Client: What part of the target does this nanobody cover? The target is an F5/8 type C domain-containing protein from an unclassified Bacteroidota bacterium.

Target sequence: MAVLISSCGNEKKDENKTDKDTTKTEKPKKEVKKDEAASMDKEFKADKNGQWAIAAEASSSYAGKATGKTASWSADQMIGAPDVDKYGDNGKAWASAEQDLGNEWVMLSYEKPVYATEVRIRMTYNPGAVARIELRDVNGKIIEVYNAKDTKKYNGKIAWFVTTFEKTKTLVKDVKITLDSKGVSGWNEIDAVQLVGTAE

Starting nanobody: QVQLQESGGGLVQAGGSLRLSCAASGITSNLYNMAWYRQTPGKQRERIAIIITDGNTYYVDSVKGRFTISRDDAKNTMYLQMNSLIPEDTAVYYCNLRRKLRGEVSDFWGRGTQVTVSS

Folding the sequences together gives this model.
Amino acid sequence: MAVLISSCGNEKKDENKTDKDTTKTEKPKKEVKKDEAASMDKEFKADKNGQWAIAAEASSSYAGKATGKTASWSADQMIGAPDVDKYGDNGKAWASAEQDLGNEWVMLSYEKPVYATEVRIRMTYNPGAVARIELRDVNGKIIEVYNAKDTKKYNGKIAWFVTTFEKTKTLVKDVKITLDSKGVSGWNEIDAVQLVGTAE
Amino acid sequence: QVQLQESGGGLVQAGGSLRLSCAASGITSNLYNMAWYRQTPGKQRERIAIIITDGNTYYVDSVKGRFTISRDDAKNTMYLQMNSLIPEDTAVYYCNLRRKLRGEVSDFWGRGTQVTVSS
């Protein structure tokens, strides 16, 4: 299991190790929080090894049975690159049928099968609910790459949840994300999911 | 604007049944969810049943199999059929309508109706 930003391996305090008593947090001056998601948007959109979903489904949707990018909050809102521009409830993101039901999931499908190394999830409202990430290879085998509680504190901003893991031994083209919707109050909305990997 | 009116509460013997209604007025769209909550003194209001726009329903375990939520969109009315009532079902029951509109989540509430289950 590999987790990048929101789990083990977070070494924020290690980044400021030079004057380390209790404060040693020069990081607000180095890290502009508004710029973190925007900076990551730019980086991820430029990543040649990143794919955006071409199909999506979900356990439920506020759009009900309506589909397509014209149906606000449908699963299809997770297709393609990010397009939600500010934090909050936004119909250009997927939302479940009701908030806080428990056991919500989304499934994203990608054009090119890859040996995957990373999944990137853009959380646009009430972030922190990602509980499990599973990949499905071209033969239908499931590979779990994340299963943990997200304990990161989020401050009312769009955030990326990034999971890095050892390169898969088989080609994958589907990502399933399970959300702990009862553990994070309100609608937990996602507008894009990037699969990172190579054909070789 | 959106107003909700509950009816159908009252006193009933254990093992009996009641049907609650919630009539909604001021509705301009059918894309909304409705729910029943209940509250006993000293406790937080609990969501016990939900019906979403497409007709799917969800229940908490304590009422599953005994209570049935339904909606009639032509009348903008939601119902809760409560069967096999037990004294622990005694509470004030509230109708809720929740919707997303223009980037906001709105909750609308009825004033509540008392249900009392005597043994």

Consultant: It covers a patch made mostly of loops, with aromatic residues (Tyr62, Trp73, Trp187), acidic ones (Asp89, Glu98, Glu189) and the aliphatic Ala97 and Leu101. Numbering runs sequentially along each chain, without an antibody scheme. All structures and binding effects here are computed, not measured.

Client: With the starting design as the baseline, what does S106Y do? Ser106, in the binder's CDR3, has no steady target contact.

Consultant: The variant is predicted to bind more weakly. Tyrosine finds no lasting partner either, and the binder loses packing between its Leu31 and target Tyr62, and its Val105 and target Asp89. The ring may disturb the loops indirectly.

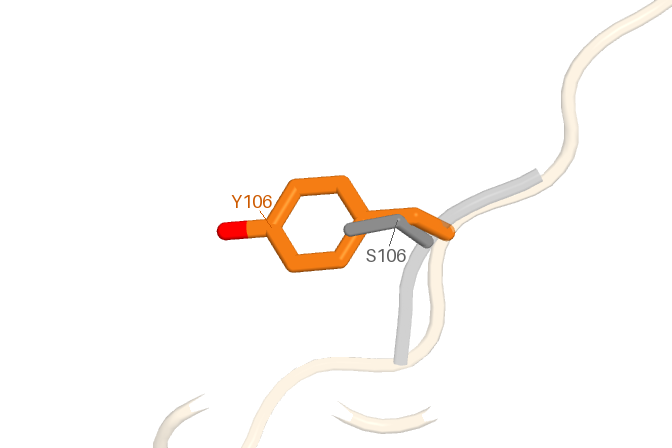
S106Y, with no target residue near enough to draw; close-ups show old side chains in gray, new ones in orange and target residues in blue. Throughout, dashed lines are the polar contacts of just the one model drawn; a bond that most other predictions lack is treated as absent in the text.

Client: What about L31R with N33S, in CDR1? Leu31 packs against target Tyr62 and makes a backbone hydrogen bond to it. Asn33 hydrogen-bonds to target Glu98 and the backbone of Ala97.

Consultant: The modelled interface deteriorates. Arg31 keeps both interactions, but Ser33 reaches only Glu98. Binder Ile52 gains contact with Glu98, while binder Arg47 loses its bond to the target's Gln99 backbone. Serine may be too short, though either substitution could be responsible.

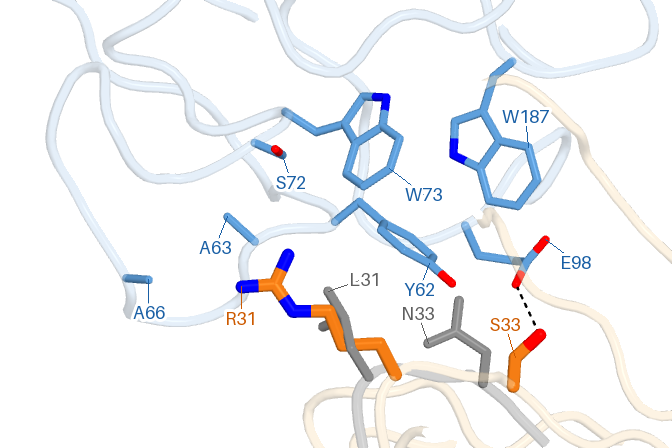
L31R and N33S, with target residues including Tyr62, Trp73 and Glu98.

Client: And I52M with K100R? Ile52, in CDR2, rests on target Ala97. Lys100, in CDR3, lies against the target's Tyr62, Trp73, Asp89 and Trp187, forms salt bridges with Asp89 and Glu189, and makes a backbone hydrogen bond to Tyr62.

Consultant: The predicted effect is strongly negative, and no reliable binding arrangement emerges. Arginine keeps the charge, but its broad tip may not fit among the rings. Methionine's extra length could also contribute.

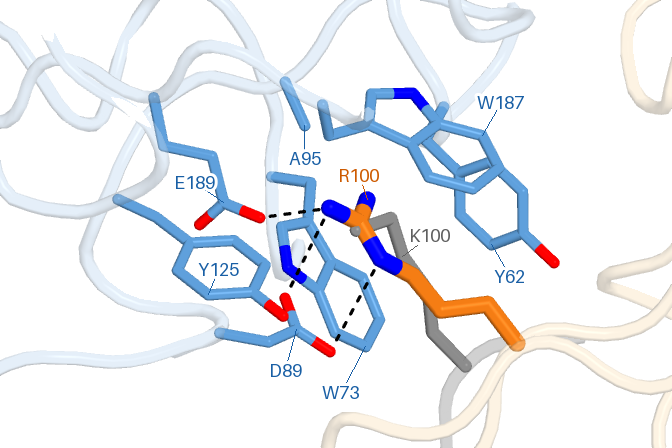
K100R amid target residues including Tyr62, Trp73, Asp89, Trp187 and Glu189.

Client: How does R98E fare? The binder's Arg98 forms a salt bridge with the target's Glu98 and leans on its Gln99 and Trp187.

Consultant: It is predicted to bind far more weakly, and its placement becomes uncertain. Reversing the charge would put two carboxylates together, probably turning attraction into repulsion.

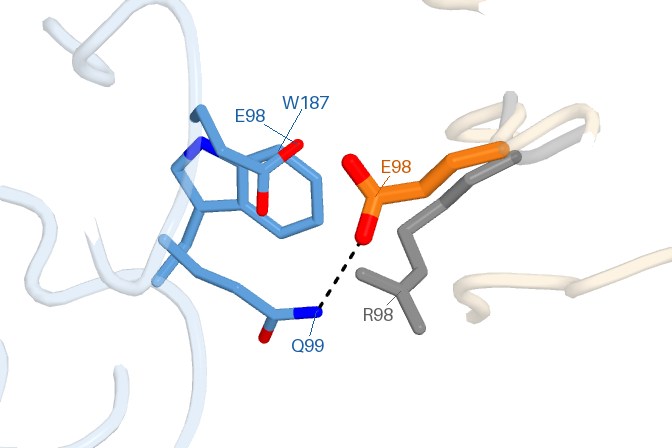
R98E beside target Glu98, Gln99 and Trp187.

Client: Binder Gly103 only grazes target Asp89. What happens with G103L?

Consultant: The predicted effect is negative. Leucine adds packing against target Lys86 and Gly88, and a backbone-to-backbone hydrogen bond with Asp89, so the contacts don't explain the result. Perhaps CDR3 needs glycine's conformational freedom.

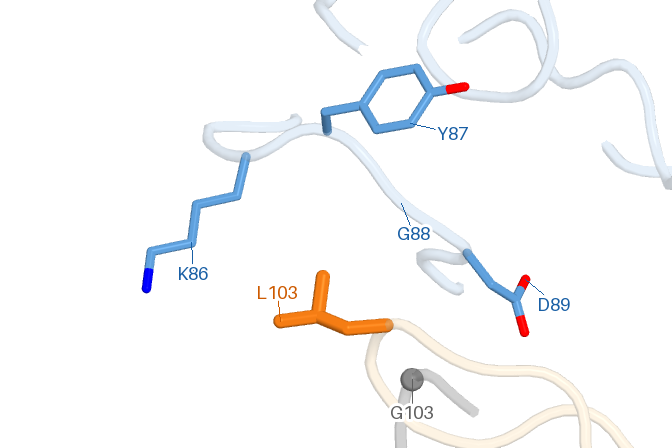
G103L near target Lys86, Tyr87, Gly88 and Asp89.

Client: What of I50H with V105I? Binder Ile50 sits against target Glu98, and Val105 against target Asp89 and Trp187.

Consultant: The modelled interface deteriorates sharply, leaving no dependable pose. Either the histidine ring or isoleucine's extra carbon might crowd the site; the pairing hides which.

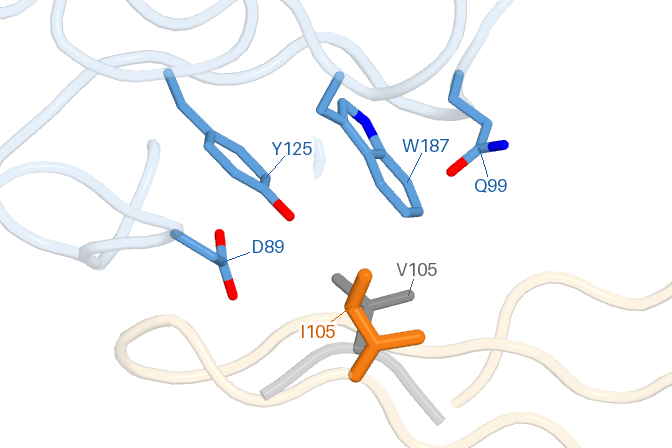
V105I laid onto the baseline pose, near target Asp89, Gln99, Tyr125 and Trp187.

Client: And I50Y alone, replacing that same contact with target Glu98?

Consultant: Predicted binding is much weaker, with no trustworthy docking. Both variants carrying a ring here fare badly, which suggests room for only a more compact side chain.

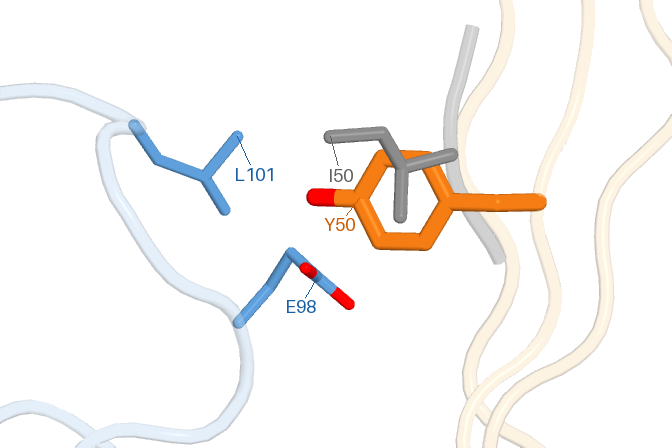
I50Y beside target Glu98 and Leu101.

Client: Binder Arg102 has no persistent partner on the target. What does R102N do?

Consultant: Predicted binding is essentially unchanged, so the baseline stays. Asparagine hydrogen-bonds to the target's Gly91 backbone, and binder Leu31 picks up target Ala63. However, framework Arg47 loses its bonds to the backbone of target Gln99 and Asp100. The gains and losses may cancel.

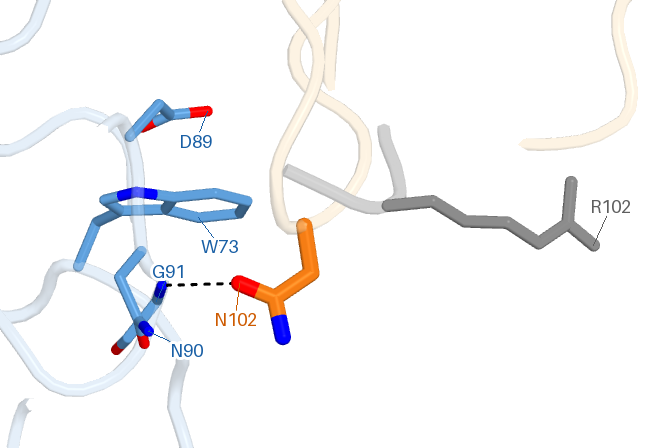
R102N near target Trp73, Asp89, Asn90 and Gly91.

Client: What about K100S, at the lysine lying among the target's aromatic rings and pairing with its Asp89 and Glu189?

Consultant: The predicted effect is strongly negative, and the complex cannot be modelled with confidence. Serine lacks both the long hydrocarbon stem and the positive tip, so it presumably gives up the packing and the salt bridges together.

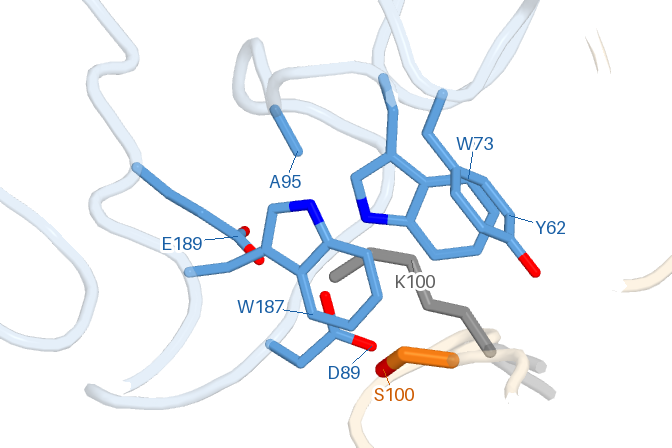
K100S laid onto the baseline pose, with target residues including Tyr62, Trp73, Asp89, Trp187 and Glu189.

Client: The binder's Tyr58 packs against target Leu101. How does Y58V compare?

Consultant: It is predicted to bind more weakly. Valine hardly reaches Leu101, so the ring's length and broad face probably supply useful hydrophobic contact.

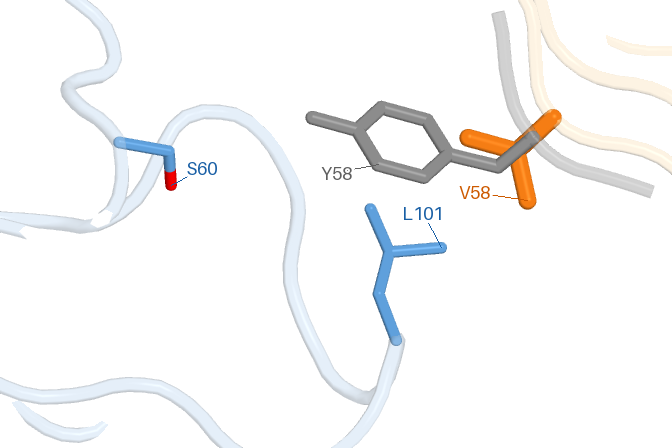
Y58V with target Ser60 and Leu101.

Client: And N33L, where the binder's asparagine bonds to target Glu98 and the Ala97 backbone?

Consultant: The modelled interface deteriorates greatly, and no clear pose remains. Leucine is similar in size, but its side chain cannot hydrogen-bond, likely leaving those polar groups unsatisfied.

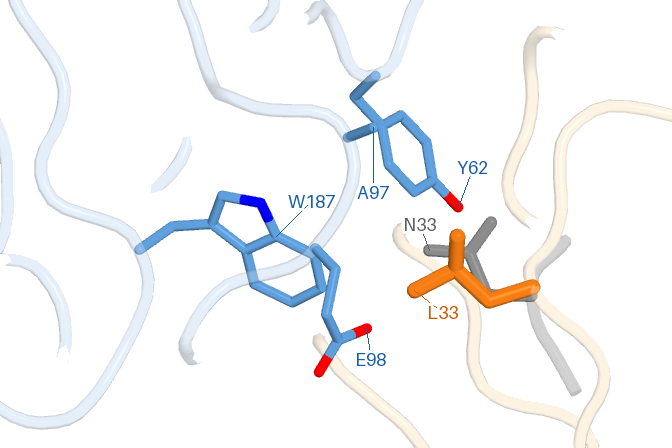
N33L near target Tyr62, Ala97, Glu98 and Trp187.

Client: What does L31S do, given the leucine's packing and backbone bond with target Tyr62?

Consultant: The predicted effect is negative. The backbone bond survives, but the packing goes, as does binder Lys100's packing against target Asp89. Serine seems too small to cover the tyrosine ring, which both leucine and arginine reach.

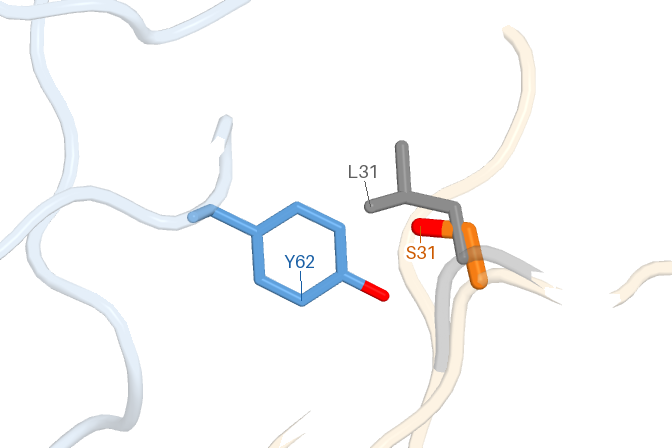
L31S next to target Tyr62.

Client: How about N33K, in place of the asparagine's hydrogen bonds to target Ala97 and Glu98?

Consultant: This variant is predicted to bind much more weakly, without a convincing pose. A positive charge near Glu98 looks attractive, but lysine is probably too long to reproduce the amide's geometry.

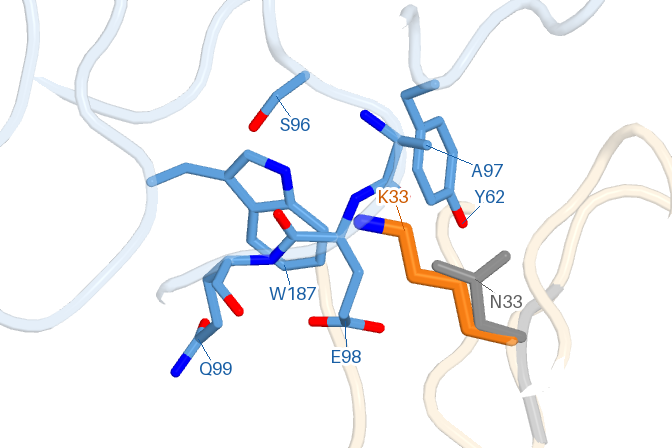
N33K laid onto the baseline pose, with target residues including Ala97, Glu98 and Trp187.

Client: And I52H with K100I? Ile52 touches target Ala97, while Lys100 spans the target's aromatic cluster and its Asp89 and Glu189.

Consultant: The modelled interface deteriorates severely, and the binder has no well-defined position. Isoleucine cannot form salt bridges, which fits the K100S result, but histidine's share is unknown.

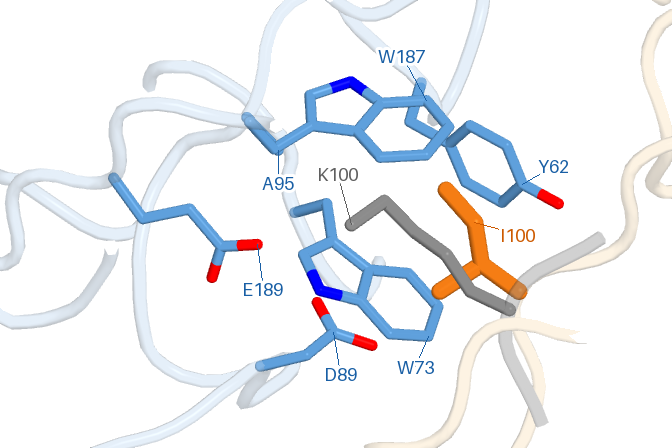
K100I laid onto the baseline pose, with target residues including Tyr62, Trp73, Asp89, Trp187 and Glu189.

Client: What about I52T alone, at that contact with target Ala97?

Consultant: It is predicted to bind more tightly and becomes the baseline. Threonine still rests on Ala97, so no new contact explains the gain. A smaller side chain that keeps the branch at its beta carbon may fit more comfortably.

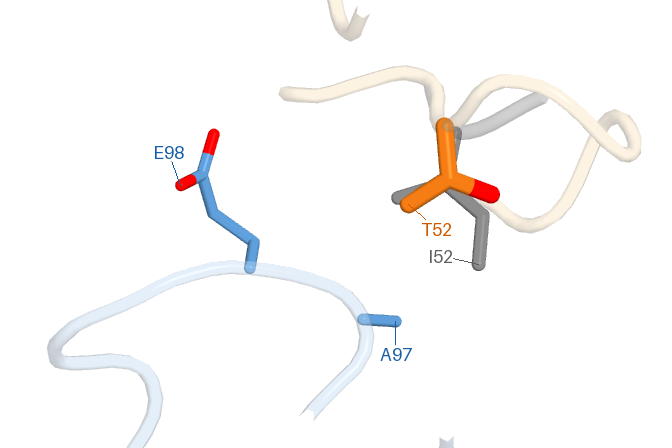
I52T beside target Ala97 and Glu98.

Client: From there, what do Y32K and T52G do together? Binder Tyr32 just brushes target Tyr62, and Thr52 sits on target Ala97.

Consultant: The predicted effect is strongly negative, with no credible docked arrangement. Glycine removes the side chain that meets Ala97, and losing Tyr32 might unsettle CDR1. Their effects can't be separated.

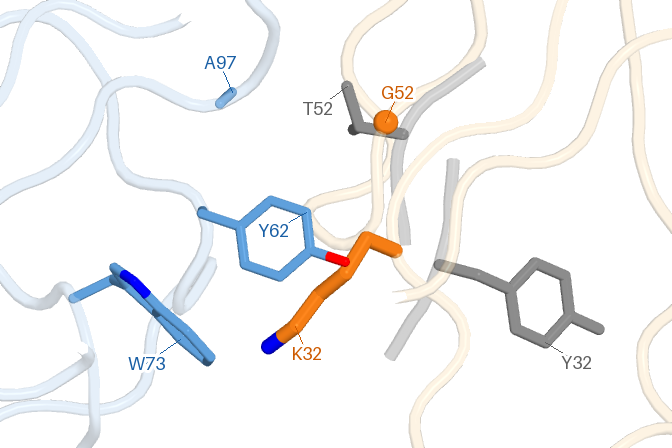
T52G and Y32K laid onto the baseline pose, with target Tyr62, Trp73 and Ala97.

Client: And T52V with R102N? Thr52 contacts target Ala97, whereas Arg102 has no steady partner.

Consultant: The modelled interface improves, and both substitutions enter the baseline. Val52 stays on Ala97, and Asn102 makes no lasting contact. Binder Thr53 gains hydrogen bonds to the backbone of target Ser61 and Tyr62, and binder Leu31 reaches target Ala63. The binder's Arg47 loses its bonds to target Gln99 and Asp100, and its Arg98 leaves Gln99.

Valine is about threonine's size but nonpolar, which may suit Ala97's methyl group. R102N alone was neutral on the starting design, hinting that valine matters more, though no variant tests T52V alone.

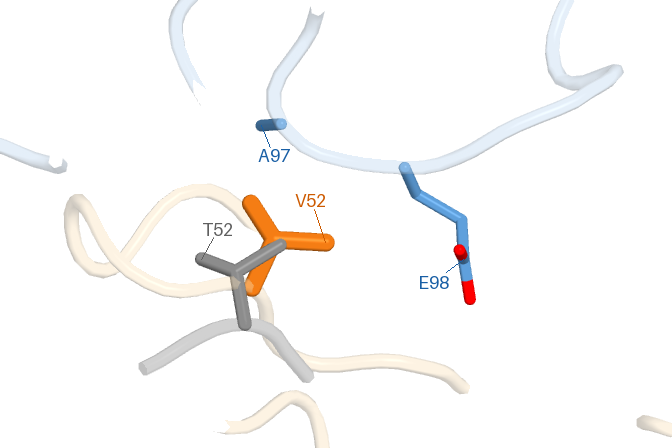
T52V beside target Ala97 and Glu98.

Client: What does N33K do on this baseline, where binder Asn33 bonds only to the target's Ala97 backbone?

Consultant: Predicted binding is far weaker, and again no reliable pose emerges. Even without the bond to target Glu98, the position seems to need a short amide.

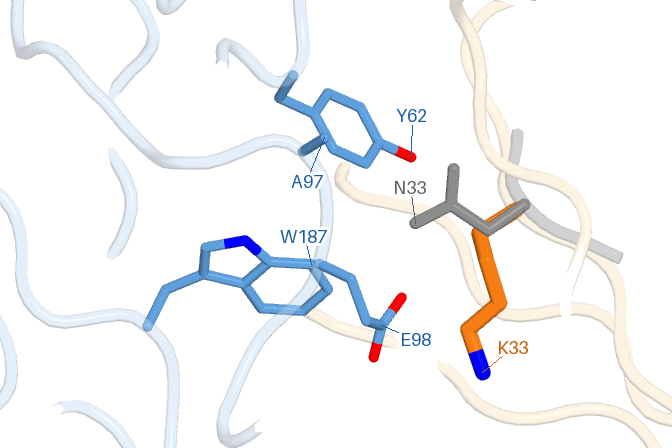
N33K near target Tyr62, Ala97, Glu98 and Trp187.

Client: Which design comes out best?

Consultant: The one carrying I52V and R102N relative to the start. It is predicted to bind far more tightly than the starting nanobody, with a confidently modelled interface.

Final nanobody: QVQLQESGGGLVQAGGSLRLSCAASGITSNLYNMAWYRQTPGKQRERIAIIVTDGNTYYVDSVKGRFTISRDDAKNTMYLQMNSLIPEDTAVYYCNLRRKLNGEVSDFWGRGTQVTVSS

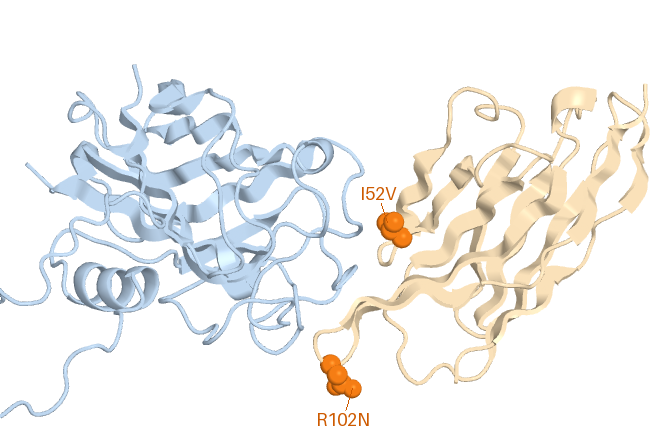
The final complex, with the target in pale blue, the binder in pale orange and the side chains that differ from the start as orange spheres.

Client: So what does this target want from a binder?

Consultant: The predictions favor two positive anchors on the binder: Lys100, with its stem among the target's aromatic rings and its tip at Asp89 and Glu189, and Arg98, paired with the target's Glu98. They also favor the short amide of binder Asn33 at the target's Ala97 backbone.

Around those, they favor hydrophobic side chains sized to their partners: on the binder, Leu31 against target Tyr62, Ile50 against Glu98, the small, branched Val52 against Ala97, and Tyr58 against Leu101. In the best model, binder Thr53 also bonds to the target's backbone, and Val105 rests on target Trp187.

On the binder, they argue against removing or reversing the anchors' charges, replacing Asn33, putting a ring at 50, shrinking 31 or 58, and adding bulk at 103 or 106.